Mutating an antibody Fv against a Dyadobacter sorting domain protein

The starting design is an antibody Fv modelled against the secretion system C-terminal sorting domain-containing protein of Dyadobacter sp. 50-39. All structures and outcomes here are computational predictions, untested by experiment.

Target sequence, possibly one domain of the protein: MAVVGIEEQETAAPATDLFVSPNPNSGQFEVSFYLNKGEAAVLSVLDMRGNAHFRQTLSGEGIHRQKISLSNIPSGTYLVQIKRESGSTSTRTIILK

Starting design: VH: EVQLVESGGGLIQPGGSLRLSCVVSGFTISSYAISWIRQAPGKGLEWVSVIKKDGNTAYADSVKGRFTISRDSSQNTLYLQMNSLRAEDTAVYYCARFAKYSAAWGQGTLVTVSS VL: DIQMTQSPSPLSASVGDRVTITCQASQDISDDLNWYQQKPGKAPKLLIHDADILAAGVPSRFSGSGSGTDFTFTISSLQPEDIATYYCQQSKGYPYTFGGGTKVEIK

Here is the predicted structure of the unmutated complex.
């Protein structure tokens, strides 16, 4: 519950390299993250009920910059999630206006 | 890079036989289930056969007893032996690898069964 | 065998239109449903896997939804390069069966 128990940088996936810009946004944004050699992942944009509004498989070593455009999506809090094939997950909260 | 390349198609008379080959690269053929899928001219996609990772095979009812799928791991090659060919076997034949997050297809090879 | 019923076929639309294609399975296939694009003379290309996950490199104007027996594929704004035939395919079990296809044409 408390943020203190979640020192994200201490217990989360290696480096908080998941970045979303702009945030807040109106449904158009870019997600940046890194994939290691031989790594595949699924990028998801989820609402707080867990419903996916975007999901895509990504592969290839290096920095990925994914432009996301969501139309007719309700304002609110959303999660951007990278779920790697290894099982590790990175998450960033974003605000859609 | 994953590639699949089919060959061995051609024109054959009803009752004849052909063997199709699919040479793969970028992966080891025995590490994945690999399928043959066909498409008659102007028609949809029809699954034909699979050889699974463990070597077990399955066939569409329309080809059972006439077609045999096999692989040669040393040559990274998939085969489809087609016997007792019929006019309705006329199609482009694709080999395809279906993986957890991807599907890779070859370009296809045309088999025409006609007198 | 799991039968896949796809509609409409064919479909005519204008550039910029929202295009929707549906696919119905004869039994519950969970989210084990893929969508392919095929252009004349070319092999099918995977667009969507597991009902709603875009394949690598696929533009976000393509999307999928559904689970169980009823599935939907959508192109949010049709582009000229999207002229193709689209197929659904279940991957729940062998034989992996396909829908009959939907040919998308520009008016």
């Amino acid at each position: 519950m408390a943020v203190v128990g979640i020192e994200e940088q201490e217990t989360a996936a290696p480096a908080t390299d998941l970045f979303v810009s702009p945030n807040p946004n109106s449904g158009q944004f870019e997600v940046s993250f890194y994939l290691n050699k031989g790594e595949a992942a699924v990028l998801s944009v989820l609402d707080m009920r867990g419903n996916a509004h975007f999901r895509q498989t990504l592969s290839g070593e290096g920095i990925h910059r994914q432009k996301i455009s969501l139309s007719n999506i309700p304002s609110g809090t959303y999660l951007v999630q990278i779920k790697r094939e290894s099982g590790s997950t990175s998450t960033r909260t974003i605000i859609l206006k | 890079e994953v590639q699949l390349v089919e060959s061995g198609g051609g024109l054959i008379q009803p009752g004849g036989s052909l063997r199709l080959s699919c040479v793969v690269s970028g992966f080891t053929i025995s590490s994945y289930a690999i399928s043959w899928i066909r498409q008659a001219p102007g028609k949809g996609l029809e699954w034909v056969s699979v050889i699974k990772k463990d070597g077990n095979t399955a066939y569409a009812d329309s080809v059972k007893g006439r077609f045999t799928i096999s692989r040669d791991s040393s040559q990274n090659t998939l085969y489809l032996q087609m016997n007792s060919l019929r006019a309705e076997d006329t199609a482009v034949y694709y080999c395809a690898r279906f993986a957890k997050y991807s599907a890779a297809w070859g370009q296809g090879t045309l088999v025409t069964v006609s007198s | 065998d799991i039968q896949m019923t796809q509609s409409p076929s064919p479909l005519s639309a204008s550039v910029g239109d929202r295009v929707t294609i549906t696919c119905q399975a004869s039994q519950d296939i969970s989210d084990d449903l893929n969508w392919y694009q095929q252009k004349p003379g070319k092999a099918p290309k995977l667009l969507i896997h597991d009902a709603d996950i875009l394949a690598a490199g696929v533009p976000s104007r393509f999307s999928g939804s559904g689970s169980g027996t009823d599935f939907t594929f959508t192109i949010s704004s049709l582009q000229p390069e999207d002229i193709a035939t689209y197929y659904c395919q279940q991957s729940k079990g062998y034989p992996y069966t396909f829908g009959g296809g939907t040919k998308v044409e520009i008016k």

Binder residues are marked VH or VL and numbered sequentially along each chain. At the start, VH Tyr101 in CDR-H3 rests against target Ala40, Val42, Thr57 and Glu85. In CDR-L2, VL Asp52 forms a salt bridge with target Arg55, and VL Ile53 lies against target Val42, Arg55, Gln56 and Thr57. The backbones of VL Leu54, Ala55, Ala56 and Val58 hydrogen-bond along the target's Arg55 to Thr57 stretch, while the framework residue VL His49 bonds to target Thr57. Each mutant is made from, and compared with, the best design so far, called the reference.

Mutant 1. Q: Suppose VL A56I were present. Would the Fv become a poorer binder? A: No, it is predicted to be about as good as before. In CDR-L2, alanine's backbone hydrogen bond to target Thr57 gives way to isoleucine packing against target Thr57, Leu58 and Ser59. The pose shifts: VH Tyr32 and Arg97 gain bonds to the target Gly38 backbone, VH Tyr101 trades target Thr57 for Ala41, and VL Ile53 leaves target Gln56 and Thr57. Gains and losses seem to cancel, and the reference stays.

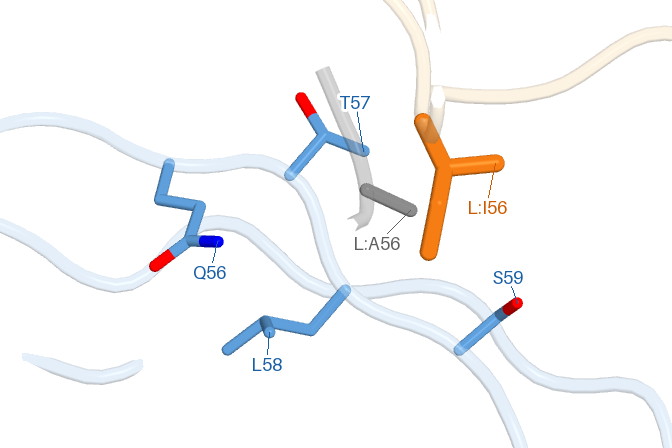
VL A56I beside target Gln56 to Ser59, with the old side chain gray, the new one orange and target residues blue. The close-ups each come from a single predicted structure, whose polar contacts are dashed; only those that persist from model to model count as bonds in the text.

Mutant 2. Q: Suppose someone swapped in VH Y32F. Would that be an upgrade for binding? A: Yes, a predicted upgrade. The mutation removes a hydroxyl from CDR-H1 and keeps the ring. Neither residue touches the target consistently, so the contacts do not explain the gain. VH Phe32 joins the reference.

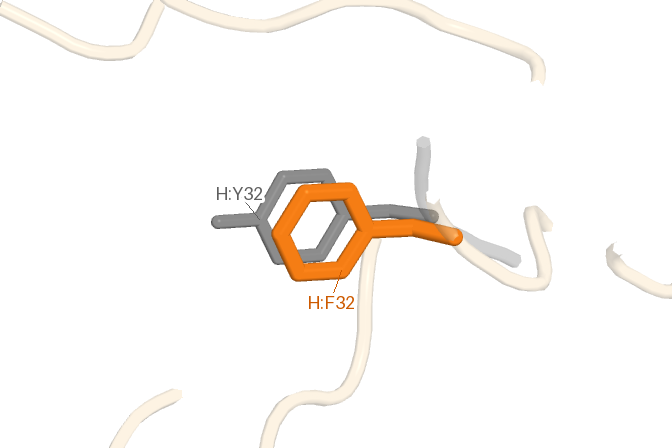
VH Y32F, with no target residue near enough to draw.

Mutant 3. Q: In which direction does VL I53L shift predicted affinity? A: Upward, by a large margin. This CDR-L2 isoleucine meets target Val42, Arg55 and Gln56; leucine keeps Val42 and Arg55. The pose shifts, and VL Leu54 loses its backbone pairing with target Arg55 and Thr57 and its contact with Gln56. In exchange, VH Arg97 bonds to the target Gly38 backbone and VH Tyr101 reaches target Ala41 and Arg84. Moving the side chain's branch point may let CDR-H3 seat more fully. The mutation is carried forward.

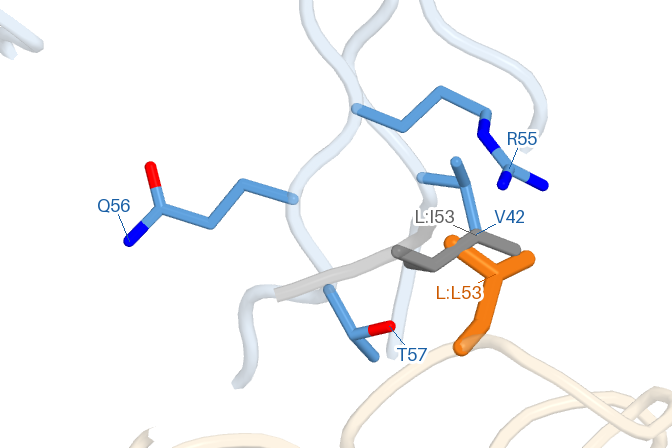
VL I53L with target Val42, Arg55, Gln56 and Thr57.

Mutant 4. Q: With VL L54F in place, would the Fv bind more poorly? A: Yes, it is predicted to be poorer. Leucine and phenylalanine both hydrogen-bond to target Thr57 through the backbone, so the contacts offer no explanation. The ring may sit less comfortably within CDR-L2 itself. The reference is unchanged.

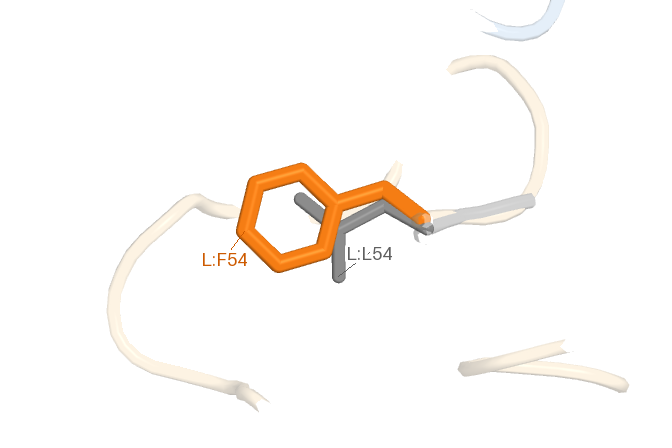
VL L54F, with no target residue within drawing range.

Mutant 5. Q: Would swapping in VH Y101E upgrade binding? A: No, the prediction is a large downgrade. The CDR-H3 tyrosine lies against target Ala40, Ala41, Val42, Lys83, Arg84 and Glu85, and its backbone bonds to Glu85. With glutamate, the Fv cannot be placed reliably. A likely cause is the loss of the ring, perhaps compounded by negative charge near target Glu85. Tyrosine stays.

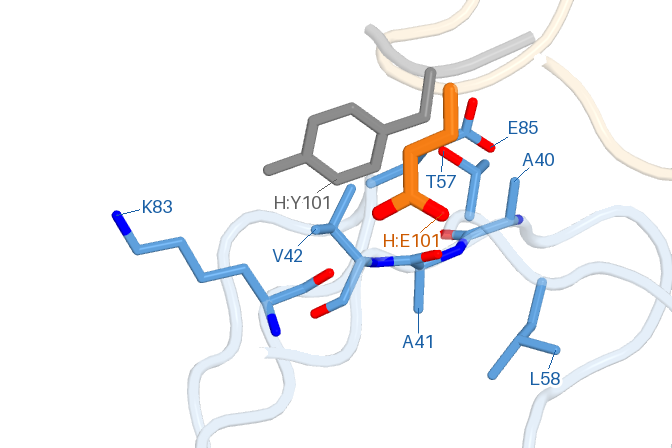
VH Y101E laid onto the reference pose, near target Ala40 to Val42, Lys83 and Glu85.

Mutant 6. Q: Which way does VH A99I move affinity? A: Downward; predicted affinity drops steeply. The small CDR-H3 alanine sits against target Glu85, whereas the isoleucine mutant has no dependable binding pose. The larger, branched side chain probably crowds this spot or distorts the loop. The reference keeps alanine.

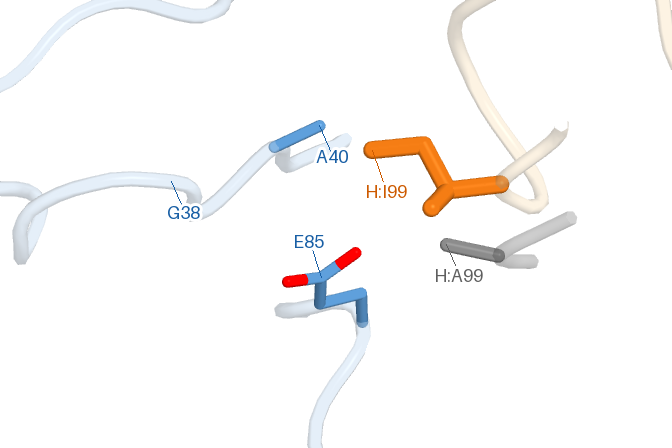
VH A99I with target Gly38, Ala40 and Glu85.

Mutant 7. Q: Suppose the Fv carried VH Y101H. Would it be a poorer binder? A: Yes, a far poorer one in the prediction. Histidine retains tyrosine's contacts with target Ala40, Ala41, Val42 and Glu85, backbone bond included, but loses target Lys83 and Arg84. The smaller, more polar ring apparently covers too little of the patch. It is not kept.

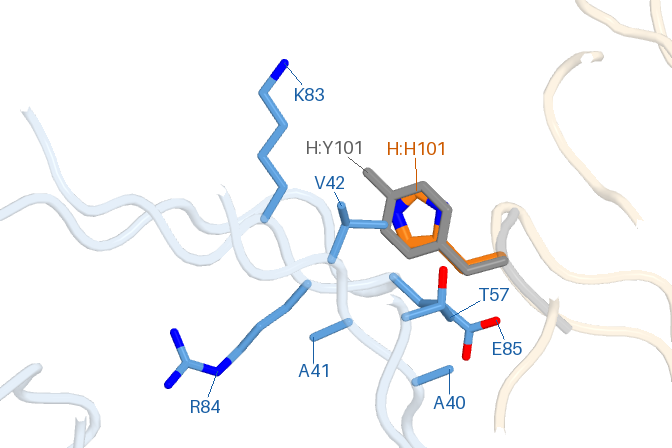
VH Y101H among target Ala40 to Val42 and Lys83 to Glu85.

Mutant 8. Q: Suppose someone introduced VL A55Q. Would that be an upgrade? A: No, a large downgrade in computed binding. Both CDR-L2 residues only graze target Thr57, but the neighbouring VL Ala56 loses contact with target Leu58. The longer side chain may disturb the loop, although so small a contact change hardly explains the size of the loss. The reference stands.

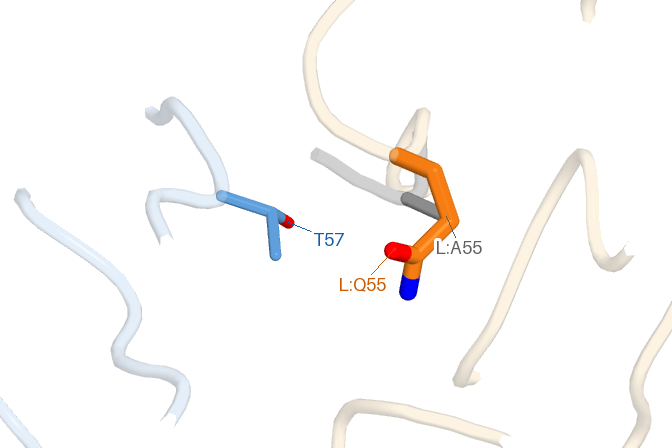
VL A55Q near target Thr57, with the old binder laid onto the new pose.

Mutant 9. Q: In which direction does VH R97K shift affinity? A: Neither; predicted affinity is about unchanged. The CDR-H3 arginine hydrogen-bonds to the target Gly38 backbone, while lysine merely brushes that residue. This suggests that the bond contributes little, or that another long, positive side chain compensates. Arginine remains.

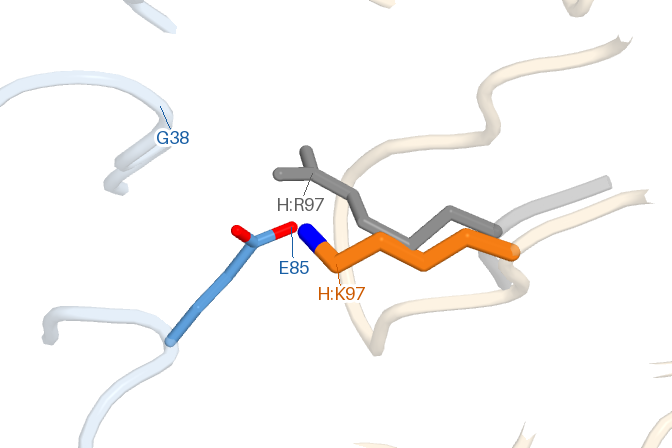
VH R97K with target Gly38 and Glu85.

Mutant 10. Q: Would VH Y101G make the Fv a poorer binder? A: Yes, it is predicted to be much poorer. Glycine removes the whole side chain that spans from target Ala40 and Val42 to Lys83 and Glu85, and no trustworthy pose emerges. Glycine could in principle still make the backbone bond, so the side chain appears essential. The mutant is set aside.

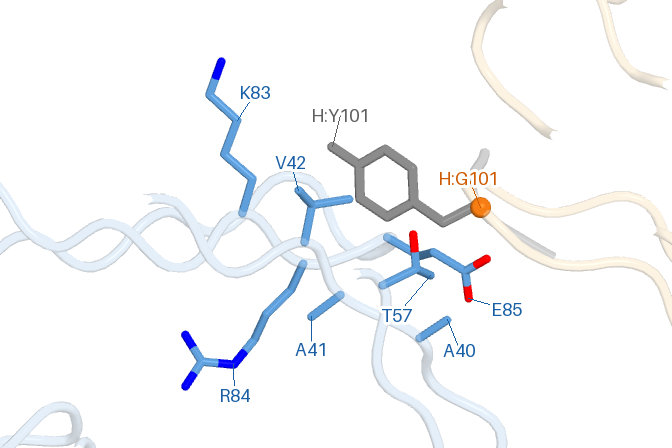
VH Y101G laid onto the reference pose, near target Ala40 to Val42 and Lys83 to Glu85.

Mutant 11. Q: Is swapping in VH Y101R an upgrade for binding? A: No, a severe predicted downgrade. Tyrosine's broad contact gives way to a complex with no well-defined arrangement. Arginine might seem a partner for target Glu85, but it is flexible and would bring positive charge toward target Lys83 and Arg84. Length seems no substitute for the ring, and tyrosine is retained.

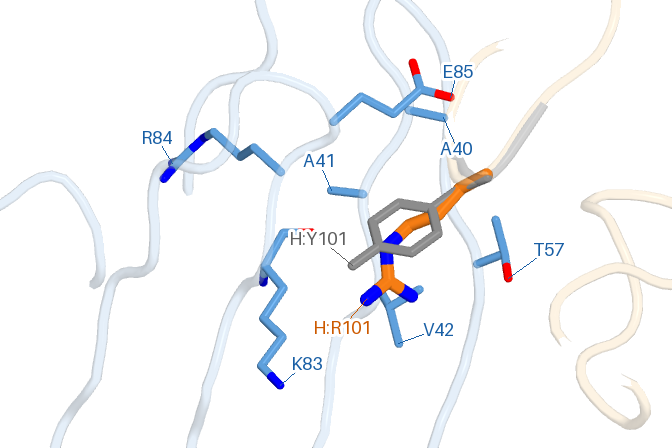
VH Y101R laid onto the reference pose, beside target Ala40 to Val42 and Lys83 to Glu85.

Mutant 12. Q: Which way does VL A56L send affinity? A: Downward, with a large predicted drop. In the current pose, this CDR-L2 alanine nestles against target Thr57 and Leu58, whereas leucine only skims target Thr57 and Ser59. Isoleucine is tolerated here in mutant 1, on an earlier reference and with a pose shift, so the problem may be shape and context more than size alone. Alanine stays.

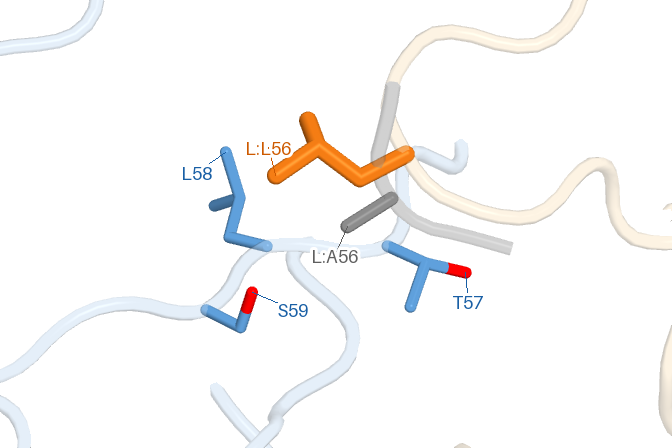
VL A56L with target Thr57, Leu58 and Ser59.

Mutant 13. Q: Suppose VL L54N were present. Would the Fv become a poorer binder? A: No, it is predicted to be a better one. The backbone bond to target Thr57 is present before and after, leaving the gain unexplained by contacts. A compact polar side chain may suit the conformation or solvent exposure of CDR-L2. VL Asn54 enters the reference.

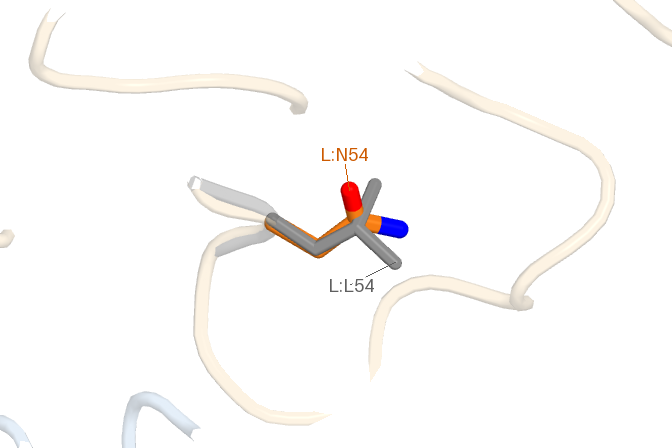
VL L54N, with no target residue close enough to show.

Mutant 14. Q: Suppose someone swapped in VL N54Y. Would that upgrade binding? A: No, it is a large predicted downgrade. Again the backbone bond to target Thr57 persists, and the contacts give no reason. Together with the phenylalanine result, this suggests that aromatic bulk fits this loop position poorly. Asparagine is kept.

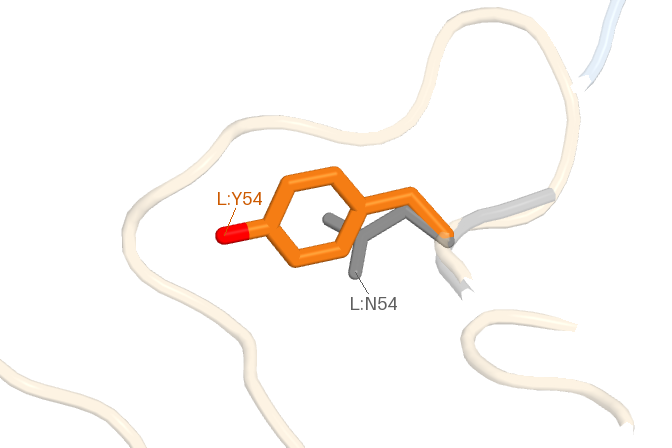
VL N54Y, with no target residue near enough to appear.

Mutant 15. Q: In which direction does VH Y101L shift affinity? A: Downward; computed affinity falls sharply. Like histidine, leucine keeps target Ala40, Ala41, Val42 and Glu85, with the backbone bond, but misses Lys83 and Arg84. VH Arg97 also loses its bond to target Gly38, and VL Leu53 parts from target Val42. Hydrophobicity without tyrosine's reach appears insufficient. The reference holds.

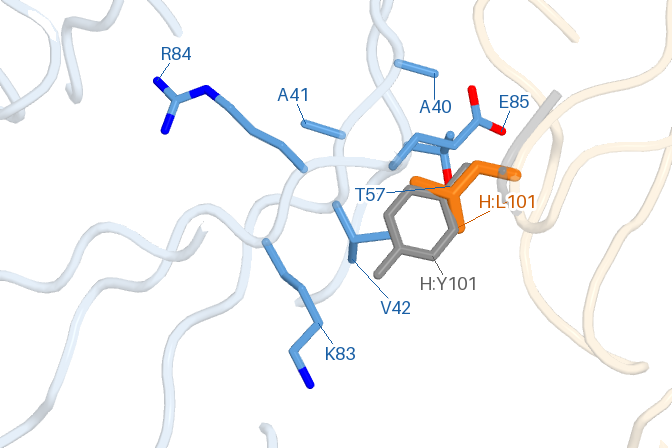
VH Y101L among target Ala40 to Val42 and Lys83 to Glu85.

Mutant 16. Q: With VL L53N present, would the Fv be a poorer binder? A: Yes, poorer binding is predicted. Leucine lies against target Val42 and Arg55. Asparagine stays against Arg55 and adds a hydrogen bond to it, but gives up Val42. The polar bond apparently does not repay the lost nonpolar contact, and leucine stays.

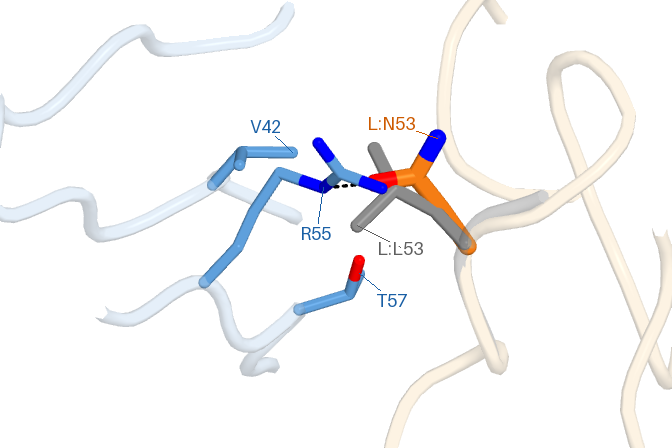
VL L53N with target Val42, Arg55 and Thr57.

The best design overall is mutant 13, which combines VH Y32F, VL I53L and VL L54N. It is predicted to bind far better than the starting design, and its interface is modelled with confidence.

Final design: VH: EVQLVESGGGLIQPGGSLRLSCVVSGFTISSFAISWIRQAPGKGLEWVSVIKKDGNTAYADSVKGRFTISRDSSQNTLYLQMNSLRAEDTAVYYCARFAKYSAAWGQGTLVTVSS VL: DIQMTQSPSPLSASVGDRVTITCQASQDISDDLNWYQQKPGKAPKLLIHDADLNAAGVPSRFSGSGSGTDFTFTISSLQPEDIATYYCQQSKGYPYTFGGGTKVEIK

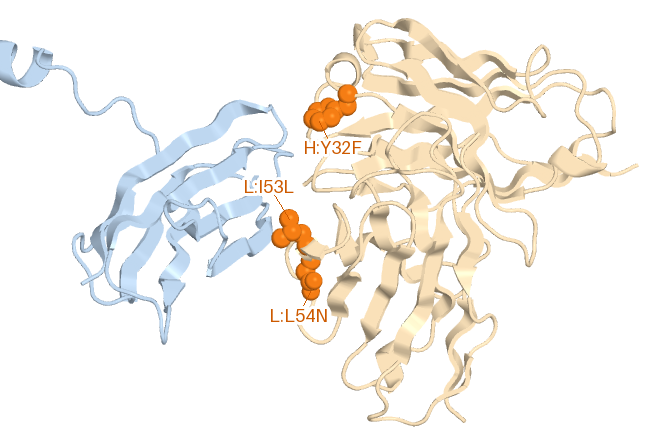
The final complex, with the target pale blue, the binder pale orange and the side chains changed from the start as orange spheres.

The predictions favor a binder that covers the target's Ala40 to Val42 and Lys83 to Glu85 segments with CDR-H3 and follows Arg55 to Ser59 with CDR-L2. VH Tyr101 appears to be the anchor, with its large, neutral ring spanning both segments; glutamate, histidine, glycine, arginine and leucine all fare far worse. Nearby, VH Ala99 is best left small, and VH Ser102 hydrogen-bonds to target Glu85. VH Arg97 tolerates lysine, and VH Phe32 is preferred to tyrosine for reasons the contacts do not reveal.

In VL, the predictions favor leucine at position 53, against target Val42 and Arg55, over both the differently branched isoleucine and polar asparagine. VL position 54 bonds through its backbone and does best with compact, polar asparagine. The VL Asp52 salt bridge to target Arg55 and the VL His49 bond to target Thr57 remain in the final design, though no mutant tests them. The changes to avoid are replacing VH Tyr101, adding bulk at VH Ala99, placing an aromatic ring at VL position 54, and putting glutamine at VL position 55 or leucine at VL position 56.